The target is UPF0250 protein DEO41_00825 from Betaproteobacteria: MDSPQTQKTEGIEYPISFPIKVIGHSTPQFEEDVLKILRKHAPDVDDHEVTTSMSNNKTYVSLTCTFCAESLSHLETIYAELKASPSVSIVL

The starting nanobody, numbered sequentially along its chain: QVQLQESGGGLVQAGGSLRLSCAASGSIVGVAITTWYRQAPGKQREWVATMAALGDTYYASSVEGRFTLSRDNAKNTVYLQMNSLKPEDTAVYYCNLEYSTRDYWGQGTQVTVSS

Backbone model:
Amino acid sequence: MDSPQTQKTEGIEYPISFPIKVIGHSTPQFEEDVLKILRKHAPDVDDHEVTTSMSNNKTYVSLTCTFCAESLSHLETIYAELKASPSVSIVL
Amino acid sequence: QVQLQESGGGLVQAGGSLRLSCAASGSIVGVAITTWYRQAPGKQREWVATMAALGDTYYASSVEGRFTLSRDNAKNTVYLQMNSLKPEDTAVYYCNLEYSTRDYWGQGTQVTVSS
């Protein structure tokens, strides 16, 4: 069974503008917690690219932020910290 | 501007398999959210599966265990492997790519599953 499997090959050249999308419960702490993690690792987060949207009954909120990703390990560090936050349900 | 092209659709017998491809222009697949939707005639568009930018995958309950997302970032392509196909999987399948709050759509590829 043939599958295109190239886990260690990236077609992405760094640095790259990366728009991370984070979903969590609608709580006062959600945006604050997410932005704290992002700014710790990417202080250049573009405020113009920060958007928030809510689910139909305000149960979930989505935050999209754009930052300069300098390497795959930079992205993986941010992704891991976001996934570990109790405020975060999904990182897309 | 990103352009998407789906391919791999066709006619298949129930129980069969197809692999759909969604190819993007430019090196964007590894930083974008890729979602497959499908639409049968006279029905609303239905979410099928999503691949997050760093590779996590999520599936609708109707396809979980039968459909598998994968990708090749060097080819800027996301794949949807569809196994154990059923007549209710018949639809036009659309690839959506979301990057920086912008959505890009392909034209769709027809999948027809006969019993």

All structures and effects on binding described here come from a structure prediction model, not from laboratory measurement.

### Mutant 1: positions 33 and 53

Mutating the binder's isoleucine 33 to valine and alanine 53 to glutamate gives a large predicted loss against the starting design, which remains the reference. Originally, Ile33 in CDR1 rests against target Lys21 and Leu92, and Ala53 in CDR2 against target Phe18. The mutant cannot be placed reliably. A charge beside the phenylalanine ring may be costly, but neither mutation is tested alone.

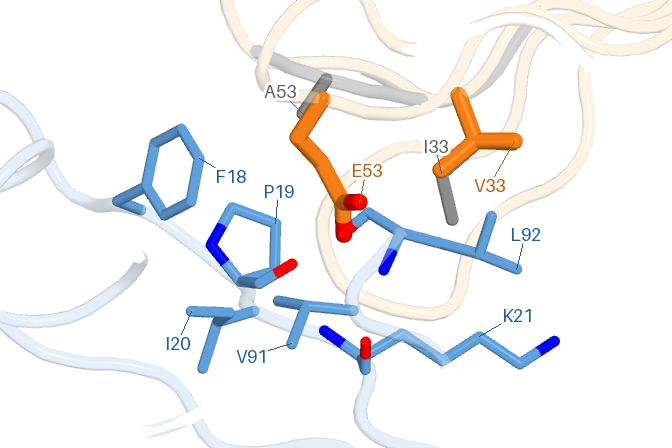
Isoleucine 33 to valine and alanine 53 to glutamate on the reference pose, with old side chains gray, new ones orange, and target residues including Phe18, Lys21 and Leu92 blue. In every panel, a dashed line is a polar contact in that particular model; the text goes by what most predictions agree on, which may be fewer bonds.

### Mutant 2: position 100

Serine 100 to glutamine, in CDR3, improves predicted binding. Serine only grazes target Pro19 and Thr66, whereas glutamine hydrogen bonds to the backbone of target Ser17, probably because its longer side chain can reach that strand. The binder shifts, and its Thr101 replaces its Tyr99 against target Pro19. This mutant becomes the reference, so Gln100 is carried forward.

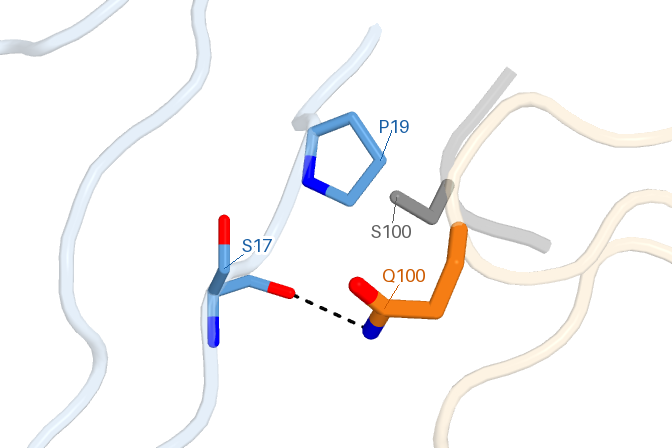
Serine 100 to glutamine beside target Ser17 and Pro19, with the old binder laid onto the new pose.

### Mutant 3: position 30

Glycine 30 to arginine, in CDR1, leaves predicted binding essentially unchanged. Glycine has no consistent partner, while arginine hydrogen bonds to the backbone of target Thr6. Binder Ala53 loses its contact with target Phe18, which may offset the new bond. The reference keeps glycine.

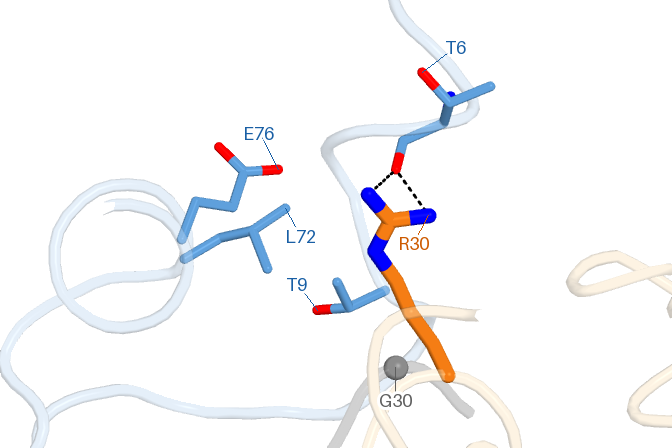
Glycine 30 to arginine, with target Thr6, Thr9, Leu72 and Glu76.

### Mutant 4: positions 28 and 52

Isoleucine 28 to leucine with alanine 52 to serine is strongly disfavored by the calculation, and both are dropped. In CDR1, position 28 gives up only a glancing contact with target Ile12. In CDR2, serine meets target Leu92 as alanine does, but binder Gln100 loses its bond to target Ser17. That loss, or a hydroxyl on a nonpolar surface, could contribute, though the mutations cannot be separated.

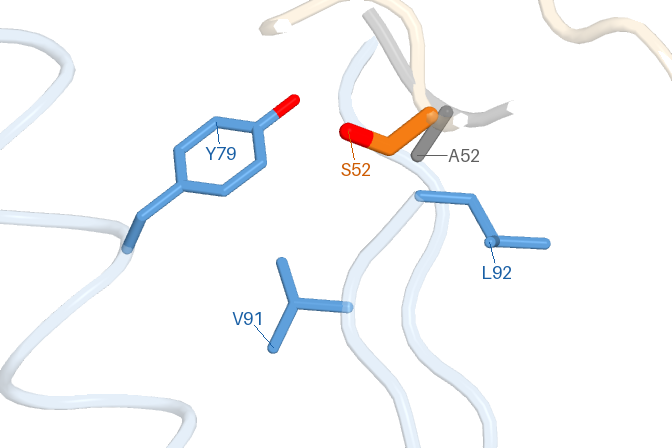
Alanine 52 to serine, with target Tyr79, Val91 and Leu92.

### Mutant 5: position 33

With isoleucine 33 to leucine, the design is expected to be a weaker binder. Both isomers touch target Leu92. Binder Ser27 gains a hydrogen bond to the backbone of target Glu10, but binder Val31 comes away from target Phe18. Isoleucine's branching may help position CDR1, and it is retained.

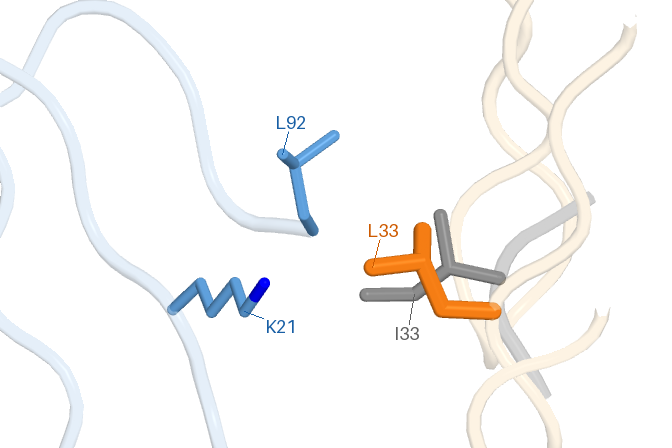
Isoleucine 33 to leucine, with target Lys21 and Leu92.

### Mutant 6: positions 29 and 52

Combining valine 29 to tyrosine with alanine 52 to isoleucine makes predicted binding much weaker. In the reference, Val29 in CDR1 has no regular partner and Ala52 lies against target Leu92. The model finds no convincing arrangement for the mutant. Isoleucine may crowd a spot suited to a methyl group, although the tyrosine could also be responsible. Neither is kept.

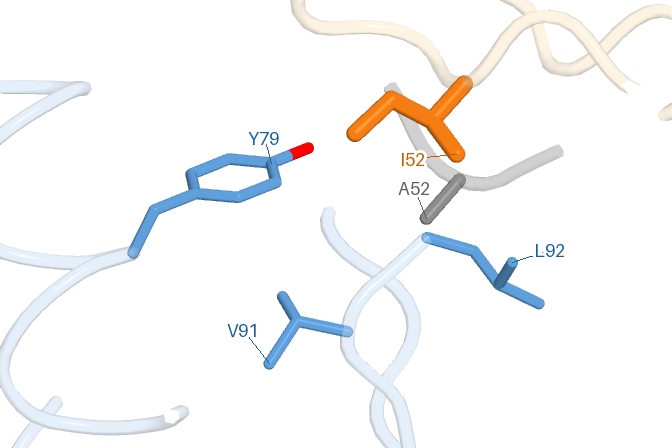
Alanine 52 to isoleucine, with target Tyr79, Val91 and Leu92.

### Mutant 7: positions 56 and 98

Aspartate 56 to tyrosine plus glutamate 98 to arginine brings a large predicted loss. Asp56 in CDR2 forms a salt bridge with target Lys83, and Glu98 in CDR3 forms another with target Lys21. Removing both acids, and putting a positive charge near a lysine, plausibly explains why the mutant has no dependable placement. The reference stands.

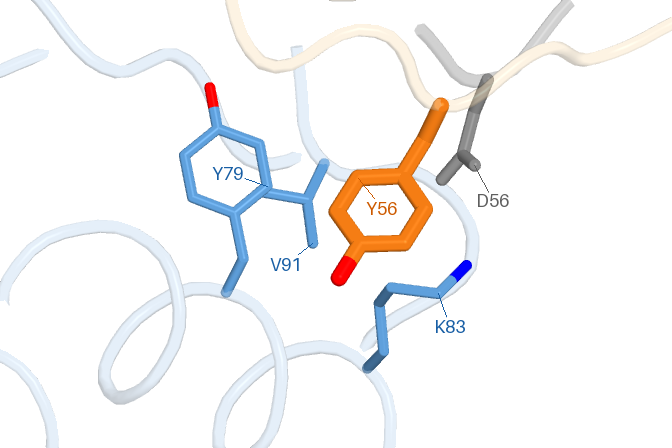
Aspartate 56 to tyrosine in the double mutant, with target Tyr79, Lys83 and Val91.

### Mutant 8: position 54

Changing leucine 54 to glutamine, in CDR2, sharply reduces predicted binding. Leucine nestles against Leu75, Glu76 and Tyr79 on a target helix, and with glutamine the complex becomes uncertain. The two side chains are similar in size, so a polar amide is probably a poor substitute for hydrocarbon here. Leucine stays.

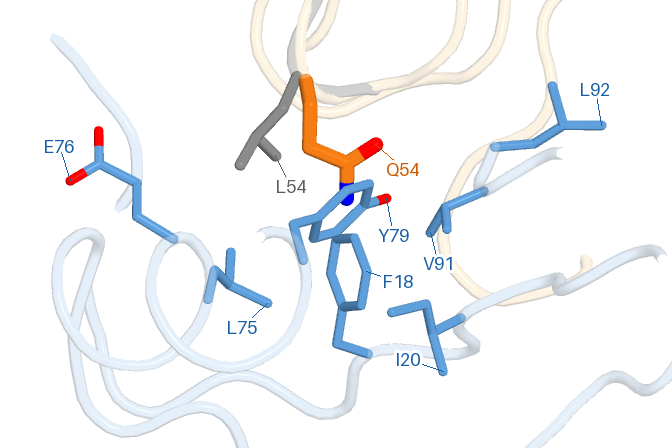
Leucine 54 to glutamine on the reference pose, with target residues including Leu75, Glu76 and Tyr79.

### Mutant 9: position 58

The calculation strongly disfavors tyrosine 58 to asparagine. This CDR2 tyrosine spans Ile90 and Leu92 on the target's last strand, while asparagine reaches only Ile90. A broad ring likely covers these nonpolar side chains better than a short amide, and the reference keeps it.

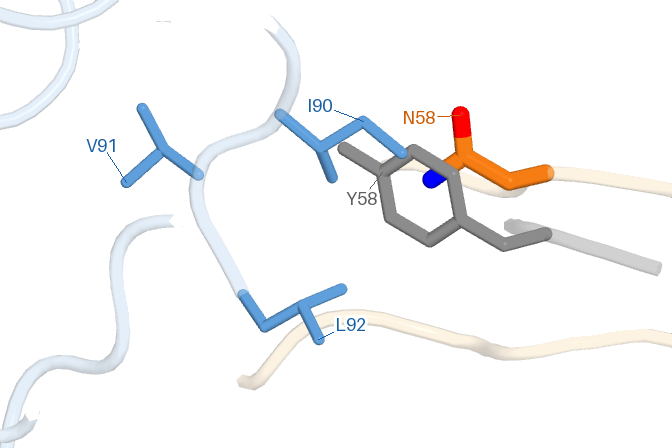
Tyrosine 58 to asparagine, with target Ile90, Val91 and Leu92.

### Mutant 10: position 27

Serine 27 to aspartate, in CDR1, makes no appreciable difference to predicted binding. Serine's hydrogen bond to the backbone of target Lys8 gives way to a contact with target Gly11, and binder Ala53 leaves target Phe18. The serine's bond appears dispensable, but aspartate is not adopted.

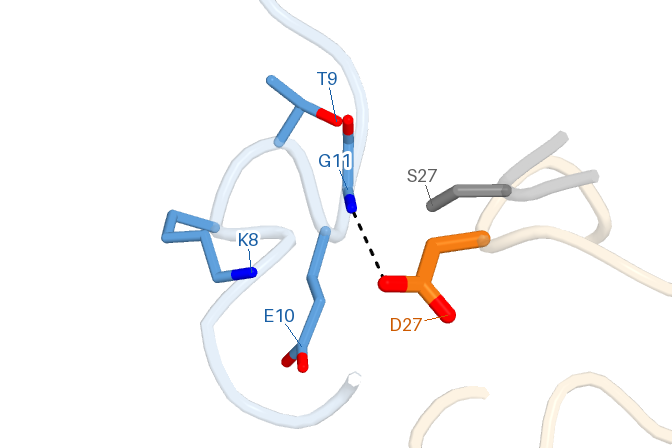
Serine 27 to aspartate, with target Lys8 through Gly11.

### Mutant 11: position 54

For leucine 54 to methionine, predicted binding is weaker, so the reference holds. Methionine meets the same target residues, Leu75, Glu76 and Tyr79, and the binder's framework Asn73 gains a contact with target Glu10. These contacts do not explain the loss. Perhaps branched leucine fits more snugly than a flexible chain.

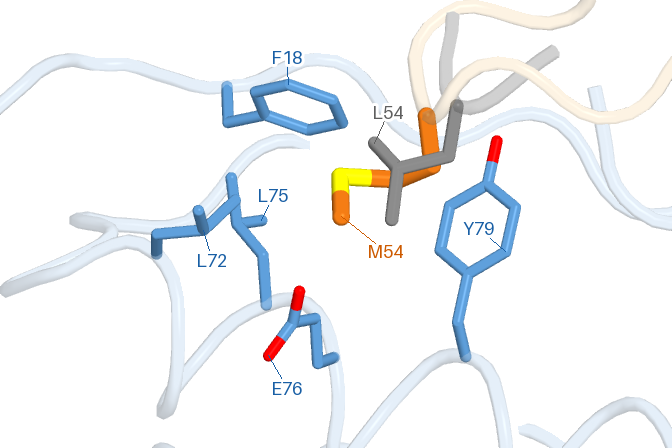
Leucine 54 to methionine, with target Phe18, Leu72, Leu75, Glu76 and Tyr79.

### Mutant 12: position 54

Leucine 54 to serine is expected to give a much weaker binder and is discarded. The model cannot settle on a trustworthy complex. Small, polar serine presumably cannot replace the hydrophobic surface that leucine presents to target Leu75 and Tyr79.

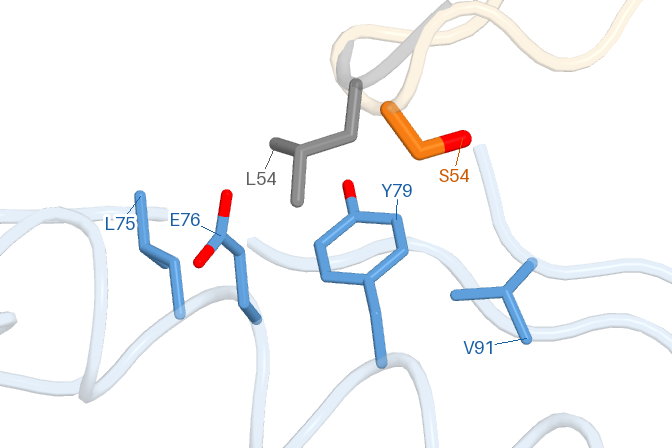
Leucine 54 to serine on the reference pose, with target Leu75, Glu76, Tyr79 and Val91.

### Mutant 13: position 56

On its own, aspartate 56 to tyrosine produces a large predicted loss. The ring lies against target Tyr79 and Lys83, but the salt bridge to that lysine is gone. Binder Tyr58 gains a hydrogen bond to the backbone of target Val91, and binder Asn73 reaches target Glu10. These additions apparently cannot replace the charge pair, and aspartate stays. Since this mutation is so damaging alone, mutant 7 does not establish how much binder Glu98 matters.

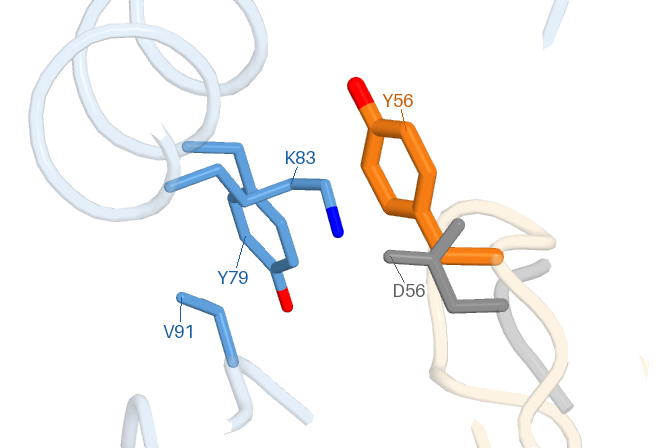
Aspartate 56 to tyrosine alone, with target Tyr79, Lys83 and Val91.

### Mutant 14: position 31

Predicted binding is about the same after mutating valine 31 to tryptophan, in CDR1. Valine touches target Ile12, Ile16 and Phe18, while tryptophan keeps only Ile12. The binder shifts, bringing its Asn73 to target Thr9 and taking its Ala53 off target Phe18. The bulky ring seems to be accommodated without benefit and is not carried forward.

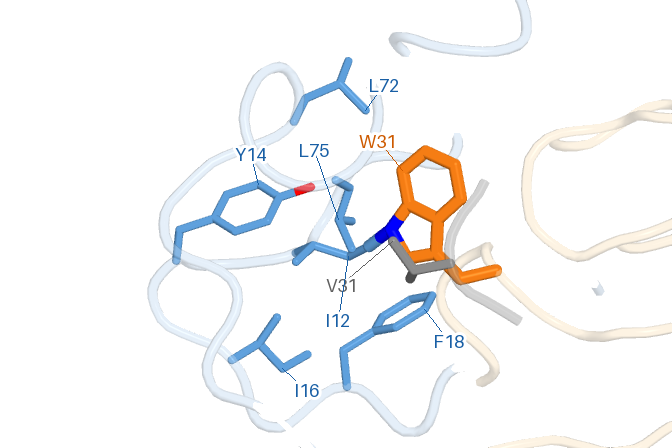
Valine 31 to tryptophan, with target residues including Ile12, Ile16 and Phe18.

### Mutant 15: positions 54 and 58

Pairing leucine 54 to aspartate with tyrosine 58 to proline greatly reduces predicted binding. The original residues cover the target helix around Tyr79 and the strand at Ile90 and Leu92, and the mutant has no credible docked position. Aspartate brings charge to a largely nonpolar patch, while proline removes the aromatic ring and may distort the backbone. Either could suffice, and neither is kept.

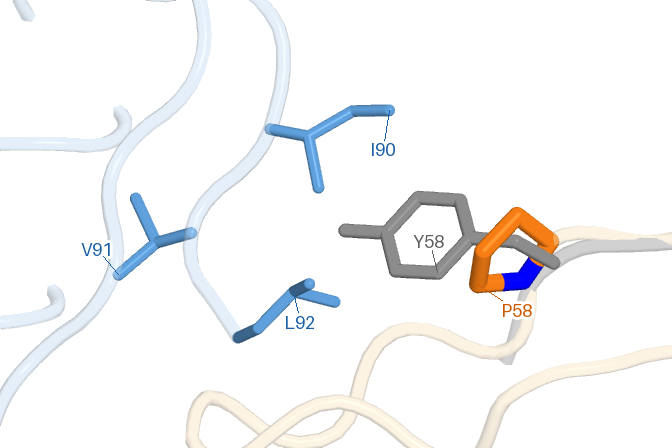
Tyrosine 58 to proline on the reference pose, with target Ile90, Val91 and Leu92.

### Mutant 16: position 56

Aspartate 56 to serine is disfavored by the calculation, though less severely than tyrosine. Serine hydrogen bonds to target Lys83 in place of the salt bridge. A neutral polar partner seems to recover only part of what the acid provides, so the reference is unchanged.

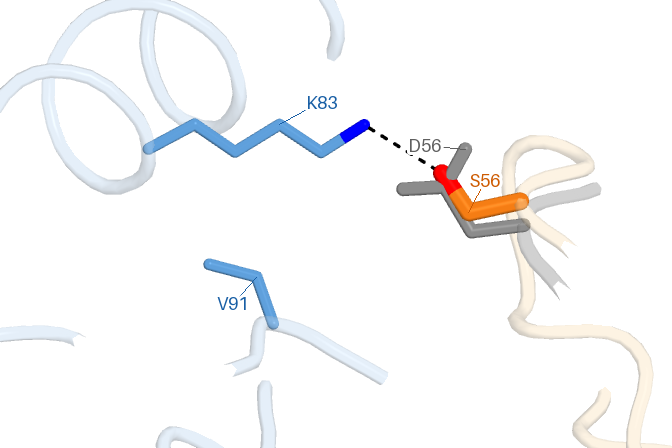
Aspartate 56 to serine, with target Lys83 and Val91.

### Mutant 17: positions 31 and 53

Valine 31 to leucine together with alanine 53 to proline yields a predicted gain, and this mutant becomes the reference. Leucine keeps valine's contacts with target Ile12, Ile16 and Phe18. Proline retains alanine's contact with target Phe18 and adds target Leu92, which binder Thr50 also reaches as the pose shifts. Slightly larger nonpolar side chains may fill the interface better, and proline may stiffen CDR2, but neither mutation can be credited alone.

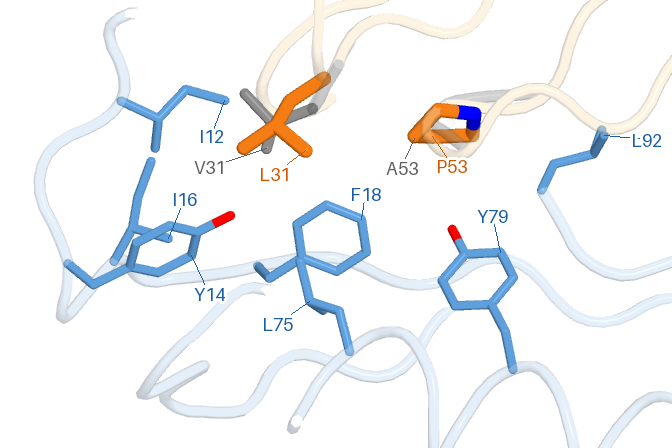
Valine 31 to leucine and alanine 53 to proline, with target residues including Ile12, Ile16, Phe18 and Leu92.

### The resulting design

Mutant 17 is the best design overall, carrying valine 31 to leucine, alanine 53 to proline and serine 100 to glutamine. Its predicted binding is much stronger than the starting design's, with moderate confidence in the modelled interface.

Its sequence: QVQLQESGGGLVQAGGSLRLSCAASGSIVGLAITTWYRQAPGKQREWVATMAPLGDTYYASSVEGRFTLSRDNAKNTVYLQMNSLKPEDTAVYYCNLEYQTRDYWGQGTQVTVSS

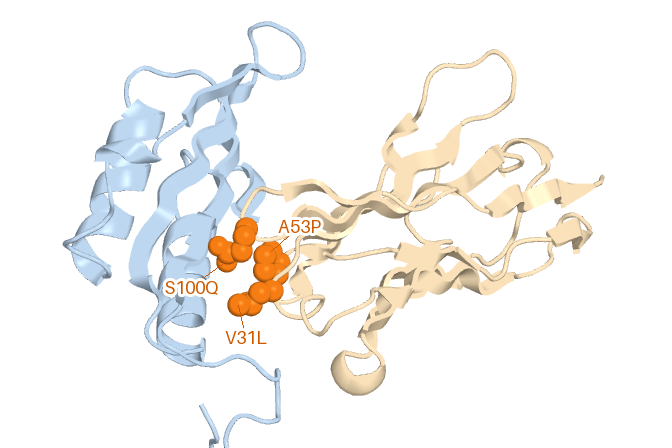
The final complex, with the target pale blue, the binder pale orange and the mutated side chains as orange spheres.

The predictions favor a closely fitted nonpolar center built mainly from CDR2. Binder Leu54 sits against target Leu75, Glu76 and Tyr79, and binder Tyr58 covers target Ile90 and Leu92. Binder Ile33 is preferred over leucine beside target Leu92, and the binder's Leu31 and Pro53 are favored as a pair around target Phe18. Small Ala52 looks prudent too, though it is only ever changed in double mutants.

Among the binder's polar residues, the predictions favor an acid at 56 facing target Lys83 and a glutamine at 100 reaching the backbone of target Ser17. Binder Glu98 pairs with target Lys21 and is reasonable to keep, although its contribution is never isolated.

The changes to avoid, by these calculations, are polar residues at binder position 54, where even nonpolar methionine falls short, a short polar side chain at 58, and loss of the charge at 56. New contacts with the target's N-terminal stretch, from Thr6 to Gly11, appear in several mutants with no predicted gain, so they are a poor reason to disturb the nonpolar center or the salt bridge to target Lys83.